# Side-chain swaps in a minibinder against a DUF4440 domain-containing protein

A β-sheet face that mixes nonpolar and charged side chains poses a double problem: a binder must cover the greasy surface without stranding nearby charges away from water. In the DUF4440 domain-containing protein from Betaproteobacteria, such a face placed phenylalanine, methionine and valine beside lysine and arginine. The starting binder was a helical protein of 81 residues. All structures and outcomes here were computed, and none was measured in an assay.

Target sequence: MVASSIAKGSPMKALAAALLATCLGSMPVMPADVPPPSVPDPNVVATMKQLAQDWGDSLVTGDLDKLARILADDWSNFGAAGKPTSKESFLASLKDGKHKLASFELGPMDVKVLGDVAVVQGIVTEKRTDDGKDTSGKFVWMDVFVKRADKWVCVRSTGFRAK

Starting binder: DLEAAFRAAIEKGDEKAAERFLKSISDDDLKAQEARLILLELYAYAFSDKKPDKFLDEILEKLSKIFSEKEFREIFGLEEE

Co-folded model of the target and the binder:
Amino acid sequence: MVASSIAKGSPMKALAAALLATCLGSMPVMPADVPPPSVPDPNVVATMKQLAQDWGDSLVTGDLDKLARILADDWSNFGAAGKPTSKESFLASLKDGKHKLASFELGPMDVKVLGDVAVVQGIVTEKRTDDGKDTSGKFVWMDVFVKRADKWVCVRSTGFRAK
Amino acid sequence: DLEAAFRAAIEKGDEKAAERFLKSISDDDLKAQEARLILLELYAYAFSDKKPDKFLDEILEKLSKIFSEKEFREIFGLEEE
Repeated sequence: MVASSIAKGSPMKALAAALLATCLGSMPVMPADVPPPSVPDPNVVATMKQLAQDWGDSLVTGDLDKLARILADDWSNFGAAGKPTSKESFLASLKDGKHKLASFELGPMDVKVLGDVAVVQGIVTEKRTDDGKDTSGKFVWMDVFVKRADKWVCVRSTGFRAK
Repeated sequence: DLEAAFRAAIEKGDEKAAERFLKSISDDDLKAQEARLILLELYAYAFSDKKPDKFLDEILEKLSKIFSEKEFREIFGLEEE
């Protein structure tokens, strides 16, 4: 018989918090710190904006070496369904000309900084084609960056067409 | 065991756990889009050495608005009450 650790009948929030507090919170005791500021470090914000610009520029110019330097080797993208797209698969699809970006314009960006991790969410307007079909539009995107060896690299991404 | 499975899936980037999570959600549903944003925030939390409690609390609040307790148990392989 398997007894549920969540049998309190509590709202989902209480259930999820208990699970994360016990599993993810099995970490060493965190040092007592001043609470994080409500405003992220401006230097990190500026870096994230430059990385987003560089990413878009790399797609427009076809400079895949530049793009590969932004993406971590373990980068993956979570699309609408199915298996995540790997860095290798994504770069291969770009080399095959399956995805072309003619132009883009970055909209507002929200940056959250968690020490060596940054979460960036933004809006972008793109003129693009996929497999020869016009897929231009406005998109919501989110990237997770991790600082590795004093360099910010993207490890996880997602996006979808804005309504 | 659920706690261990959930942590392992998030911290290790387990594709099968991520696939199960995403397959439970319709592709064009607003719920599916929000779930992907939440999944990335969970990855950010897992990658962070600091594990800030306020950020986690915000993630958990978002999860509670998307999933019922029954749905959450089914997605993560928990036994029914």

Each variant was made from, and compared with, the best design so far, called the reference. All swaps were in the binder.

## L40Q and K51L

The expectation was that L40Q with K51L greatly weakened binding. Binder L40, on helix 3, had rested against target M142, V144 and R156 through T158, whereas loop residue K51 only grazed the target. The variant could not be placed reliably. A polar amide on that largely nonpolar patch was a plausible cause, although neither swap was tested alone.

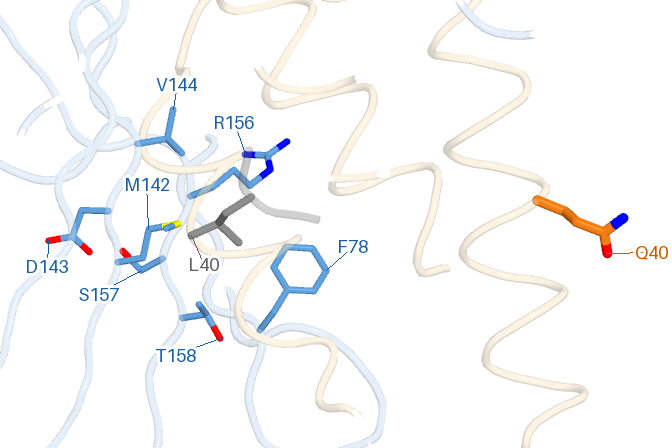
L40Q near target M142, V144 and R156, with the old side chain gray, the new one orange and target residues blue. Dashes in these pictures mark polar contacts in a single prediction; the text follows the consensus of the predictions, so the two can differ.

## E3N, Q33W and S48I

E3N, Q33W and S48I were predicted to be highly unfavorable for binding. No dependable binding mode emerged. Binder E3 had been peripheral, but Q33 had lain against target F160 and S48 had hydrogen-bonded to the backbone of target L114. Isoleucine lacked the hydroxyl for such a bond, and tryptophan may have been too bulky.

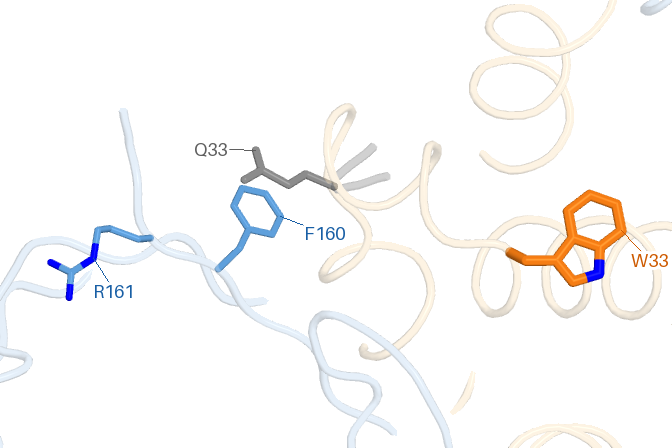
Q33W beside target F160 and R161.

## L2I, F47N and L63Y

For L2I, F47N and L63Y, computed binding was sharply down. Binder F47 had covered target V146, V155 and R156, while L2 had met target L19 and L63 had brushed target M12. The variant's position was uncertain, perhaps because the small, polar asparagine could not cover the valines.

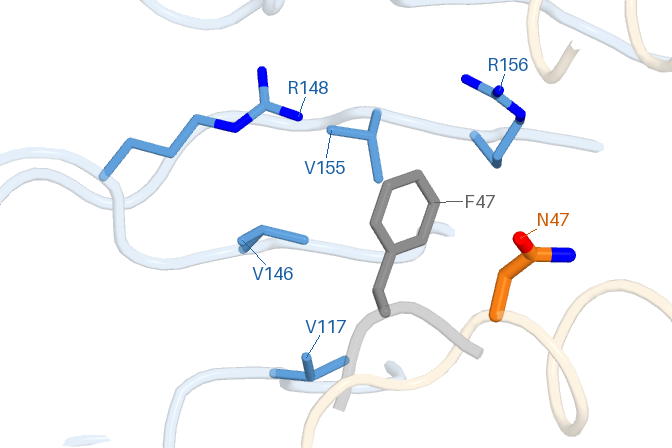
F47N among target V117, V146, V155 and R156.

## R36T and L40F

The prediction was that R36T with L40F weakened binding severely. Binder R36 had lain against target F78 and hydrogen-bonded to target T158 and the G79 backbone. Threonine probably lacked that reach, and a rigid ring may have fitted poorly in the central spot held by binder L40. No reliable complex remained to distinguish these explanations.

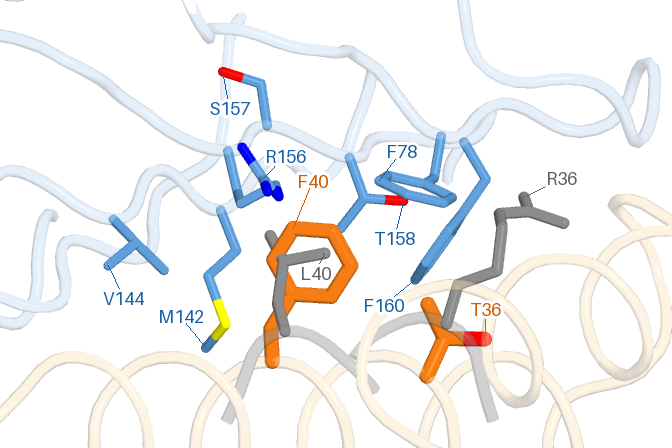
R36T and L40F with target F78, M142, V144 and T158.

## F6I and E79Q

F6I with E79Q was modelled as roughly neutral for binding, and the reference was retained. Neither position, in helix 1 and the terminal loop respectively, touched the target consistently before or after. The binder shifted and gave up contacts with target A80 and L20 at little apparent cost.

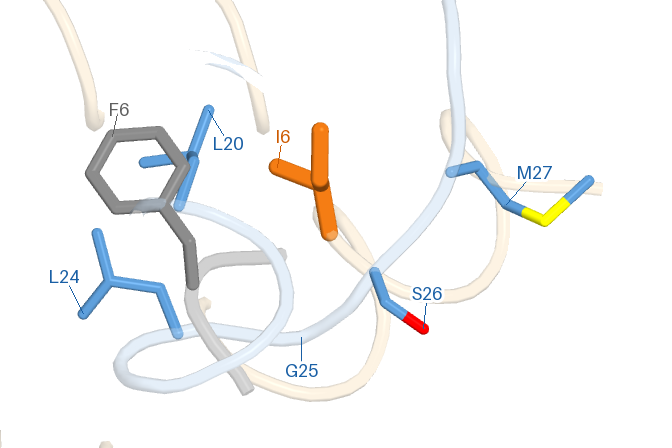
F6I with target L20, L24 and M27.

## R7L and D49K

Predicted binding fell steeply with R7L and D49K. Binder R7, in helix 1, had only skimmed target S26, and loop residue D49 had no regular partner. Both swaps altered charge, but the contacts did not explain why the binder lost its defined placement.

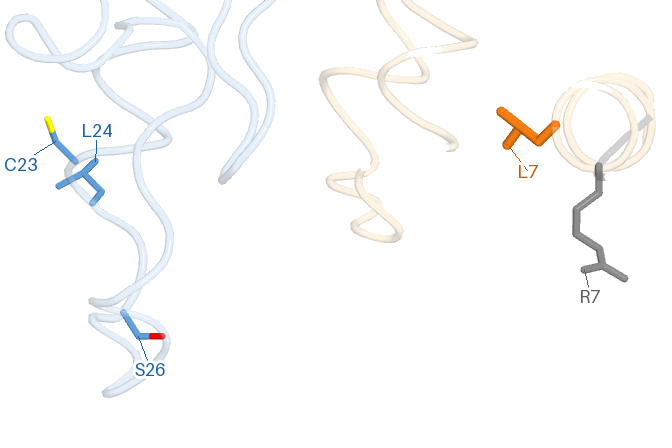
R7L near target C23, L24 and S26.

## L40Q, S48W and E79W

L40Q, S48W and E79W were expected to weaken binding greatly. The complex became ill-defined. Glutamine again replaced the central leucine, and tryptophan displaced the serine that had bonded to the backbone of target L114. Either seemed a likelier cause than the swap at binder E79, which had no lasting target contact.

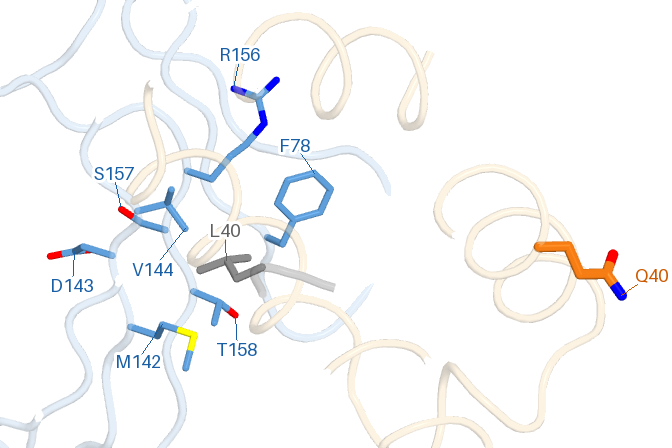
L40Q facing target M142, V144, S157 and T158.

## R7Q, Y43L and F47N

R7Q, Y43L and F47N were computed to be strongly unfavorable for binding. Besides the change at peripheral R7, binder helix 3 lost the Y43 ring from target F78 and R156, and the F47 ring from target V146, V155 and R156. No trustworthy arrangement was found. This repeated the earlier result with F47N, implicating that swap without isolating it.

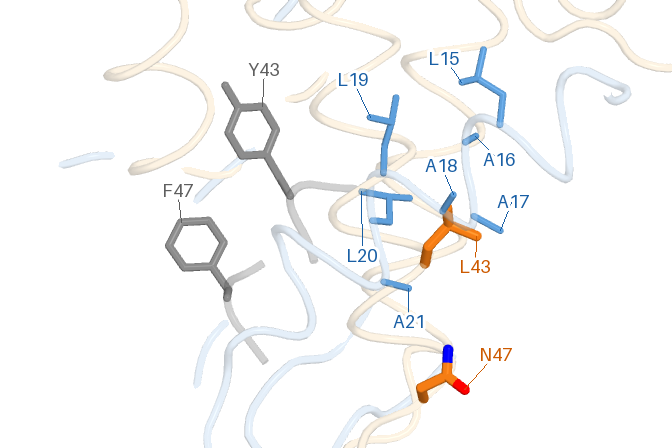
F47N and Y43L with target L15 through A21.

## E15L, A44G and D49N

The computed call for E15L, A44G and D49N was much weaker binding. Of these binder residues, only A44 had a steady partner, target V144. Glycine removed the contacting methyl group and may have loosened helix 3, which could account for the variant's uncertain placement.

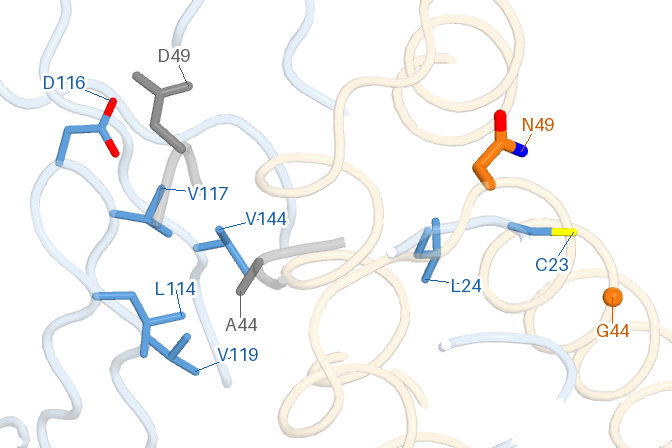
A44G and D49N with target L114, V117, V119 and V144.

## Q33M and L78A

The expectation was that Q33M with L78A weakened binding by a wide margin. Methionine preserved the contact with target F160, and binder position 78 stayed off the interface. However, the binder moved: its R36 gained contact with target F160 but left F78 and lost the hydrogen bond to T158. The cost may therefore have been indirect.

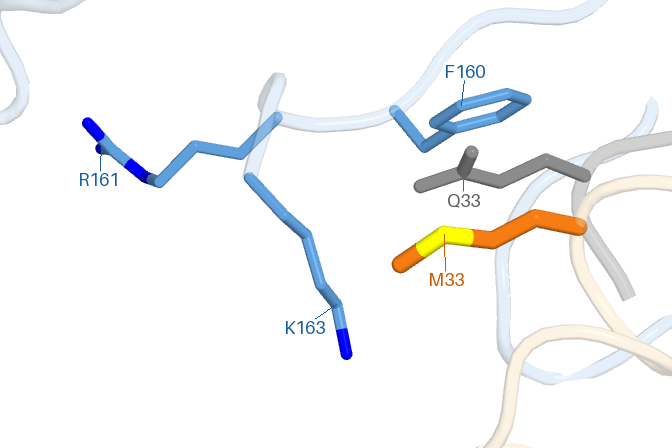
Q33M beside target F160, R161 and K163.

## F55L and L78I

F55L with L78I was predicted to be unfavorable for binding. Binder F55, on helix 4, had leaned on target L114, which the smaller leucine scarcely reached; position 78 remained uninvolved. As the binder shifted, its E41 and S48 lost packing against target M142 and L114, respectively. The ring thus appeared to help seat this edge.

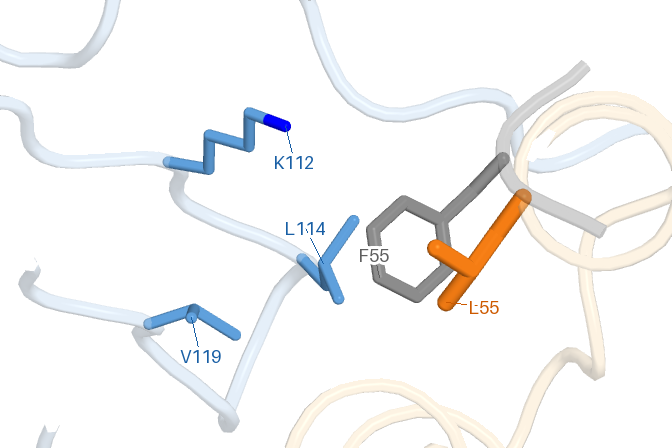
F55L near target K112, L114 and V119.

## L39G and K54S

For L39G and K54S, computed binding was up, and this variant became the reference. Glycine gave up the contact between binder L39 and target F78, while position 54 had no steady partner in either form. The binder resettled, forming a salt bridge from its E19 to target R156 and bringing its K23 against target P84. Binder D28 replaced D27 at target A80, and binder Y43 and F47 released target F78 and V155, respectively. Removing bulk may have permitted a better overall fit, though the swaps were not separated.

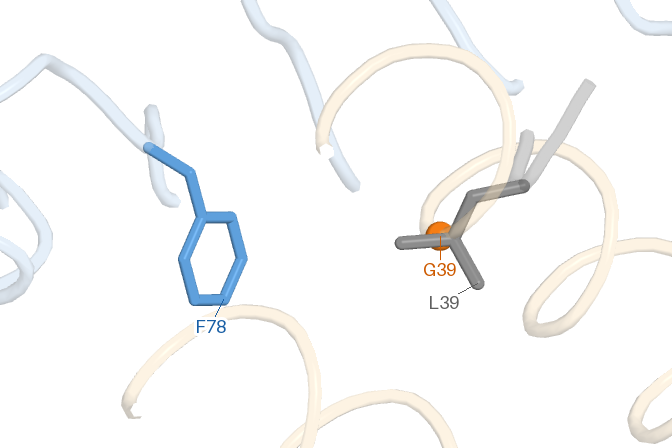
L39G beside target F78.

## D28E, Y43V and K50A

The prediction was that D28E, Y43V and K50A weakened binding. Valine still reached target R156, but in the binder's loops E28 no longer held target A80, and A50 lost most of lysine's contact with target L114 and G115. Binder R36 also traded packing for hydrogen bonds to the target backbone as the complex shifted. Looser loop contacts offered one possible explanation.

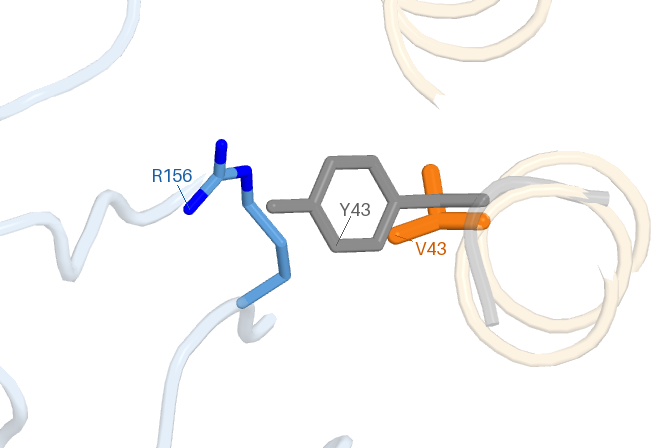
Y43V beside target R156.

## R36A and A44M

R36A with A44M was modelled as highly unfavorable for binding. The binder had no credible placement. Alanine could not reproduce arginine's reach across target F78, G79 and T158, and methionine may have crowded target V144. Both positions had now fared poorly with different replacements, always alongside other swaps.

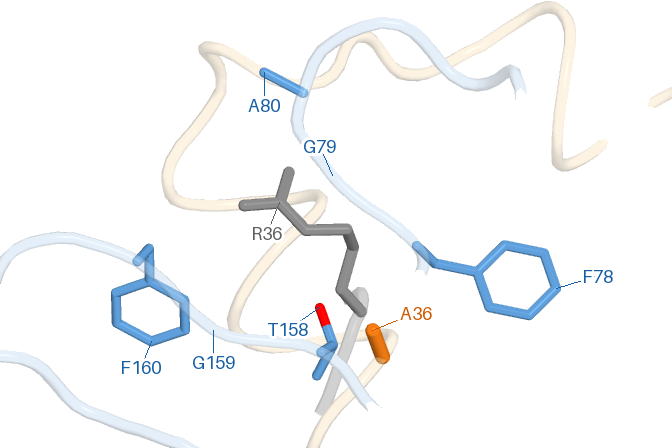
R36A with target F78, G79, T158 and F160.

## E19D, K23E and S26T

Predicted binding rose with E19D, K23E and S26T, and all were carried forward. On binder helix 2, D19 kept the salt bridge to target R156, while E23 only brushed target F78, G82 and P84. Binder T26 lightly touched the target loop from A80 to G82, and binder L30 lost contact with target K163. A more acidic helix may have suited the nearby target arginine, but the contacts gave no clear reason for the gain.

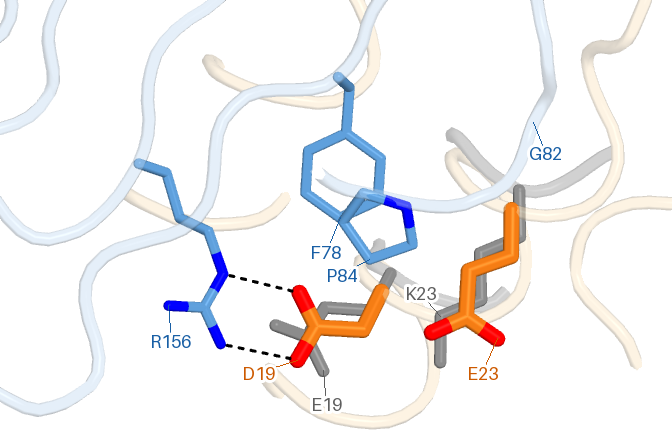
K23E and E19D with target F78, G82, P84 and R156.

## R20K and E41S

R20K with E41S was expected to weaken binding greatly. Binder position 20 stayed clear of the interface, but serine at 41 hardly reached target M142, against which glutamate had rested. The binder shifted, pulling its L40 off target V144 and R156 and its R36 off target F78. Glutamate's length may have helped keep helix 3 aligned.

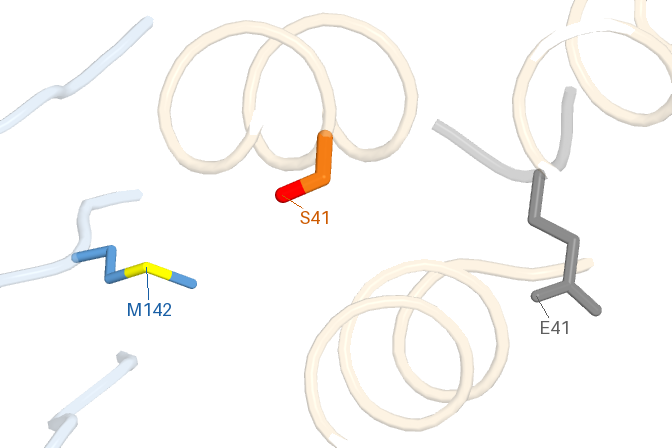
E41S beside target M142.

## Y43L, A46R and S68T

Y43L, A46R and S68T were computed to be unfavorable for binding. Leucine maintained contact with target R156, and binder positions 46 and 68 had no consistent partners before or after. Binder F47 exchanged target V117 for V155, and binder E23 settled against target P84. These modest changes did not explain the decline.

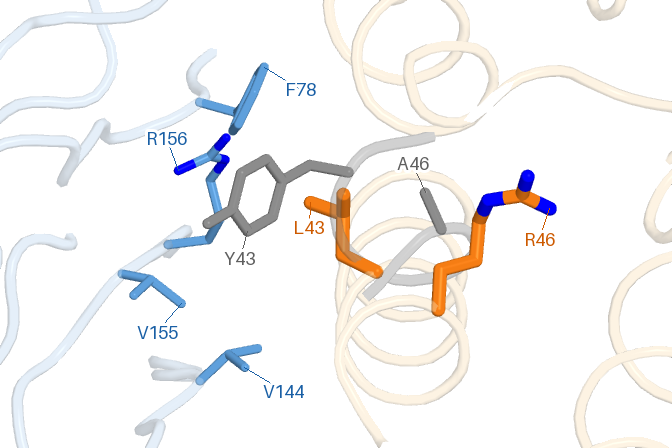
Y43L and A46R with target F78, V144, V155 and R156.

## Y43L, F47L and L60Y

The computed call for Y43L, F47L and L60Y was stronger binding, making this variant the reference. Binder L43 still met target R156. Unlike the earlier asparagine, L47 kept its position nonpolar, although it only grazed target V117, V144, V146 and V155. Binder position 60 remained without a steady partner, and the salt bridge from binder E58 to target K112 disappeared. The contacts left the gain unexplained, and Y43L had also appeared in poorer variants, so no single swap could be credited.

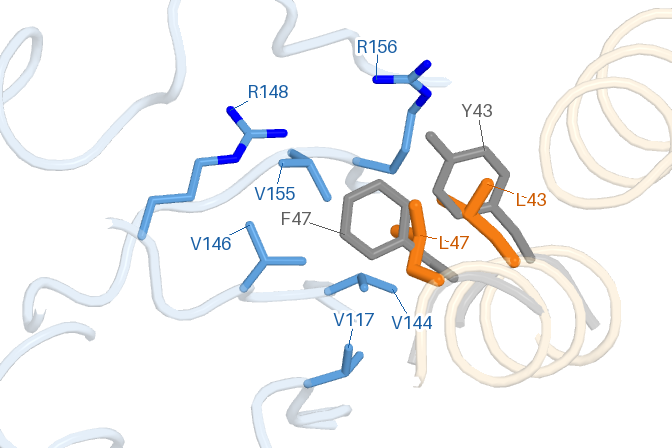
F47L and Y43L with target V117, V146, V155 and R156.

## The design carrying E19D, K23E, S26T, L39G, Y43L, F47L, K54S and L60Y

This design was the best overall, with a confidently modelled interface and far better predicted binding than the start.

Final binder: DLEAAFRAAIEKGDEKAADRFLESITDDDLKAQEARLIGLELLAYALSDKKPDSFLDEIYEKLSKIFSEKEFREIFGLEEE

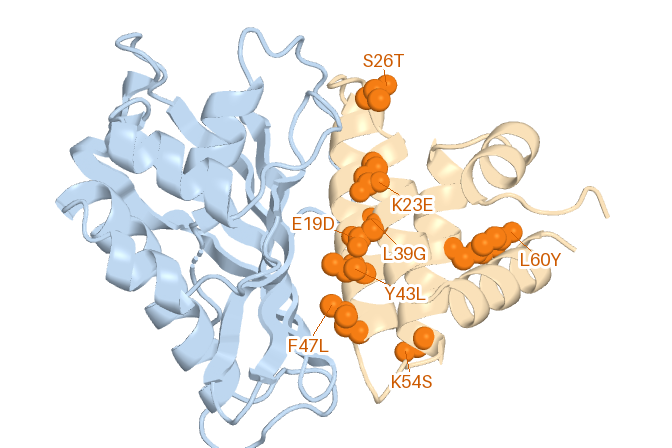
The whole complex, with the target pale blue, the binder pale orange and side chains that differ from the start as orange spheres.

The predictions favored a helix laid across the target's sheet, with binder L37 and L40 supplying aliphatic cover for target M142, V144 and F160, and a small A44 beside target V144. Long polar side chains flanked this core: binder R36 at target F78 and T158, binder E41 at target M142 and K112, and binder Q33 at target F160. At one edge, the binder's S48 hydroxyl and F55 ring engaged target L114. Elsewhere, acidic binder residues E15 and D19 paired with target R156. Glycine at binder position 39 and leucines at 43 and 47 were accommodated in the combinations retained.

The predictions disfavored variants with glutamine or phenylalanine at binder position 40, shortened side chains at 36, 41 or 55, glycine or methionine at 44, asparagine at 47, or large hydrophobic residues at 33 or 48. Because every variant combined swaps, each of these preferences remained an inference.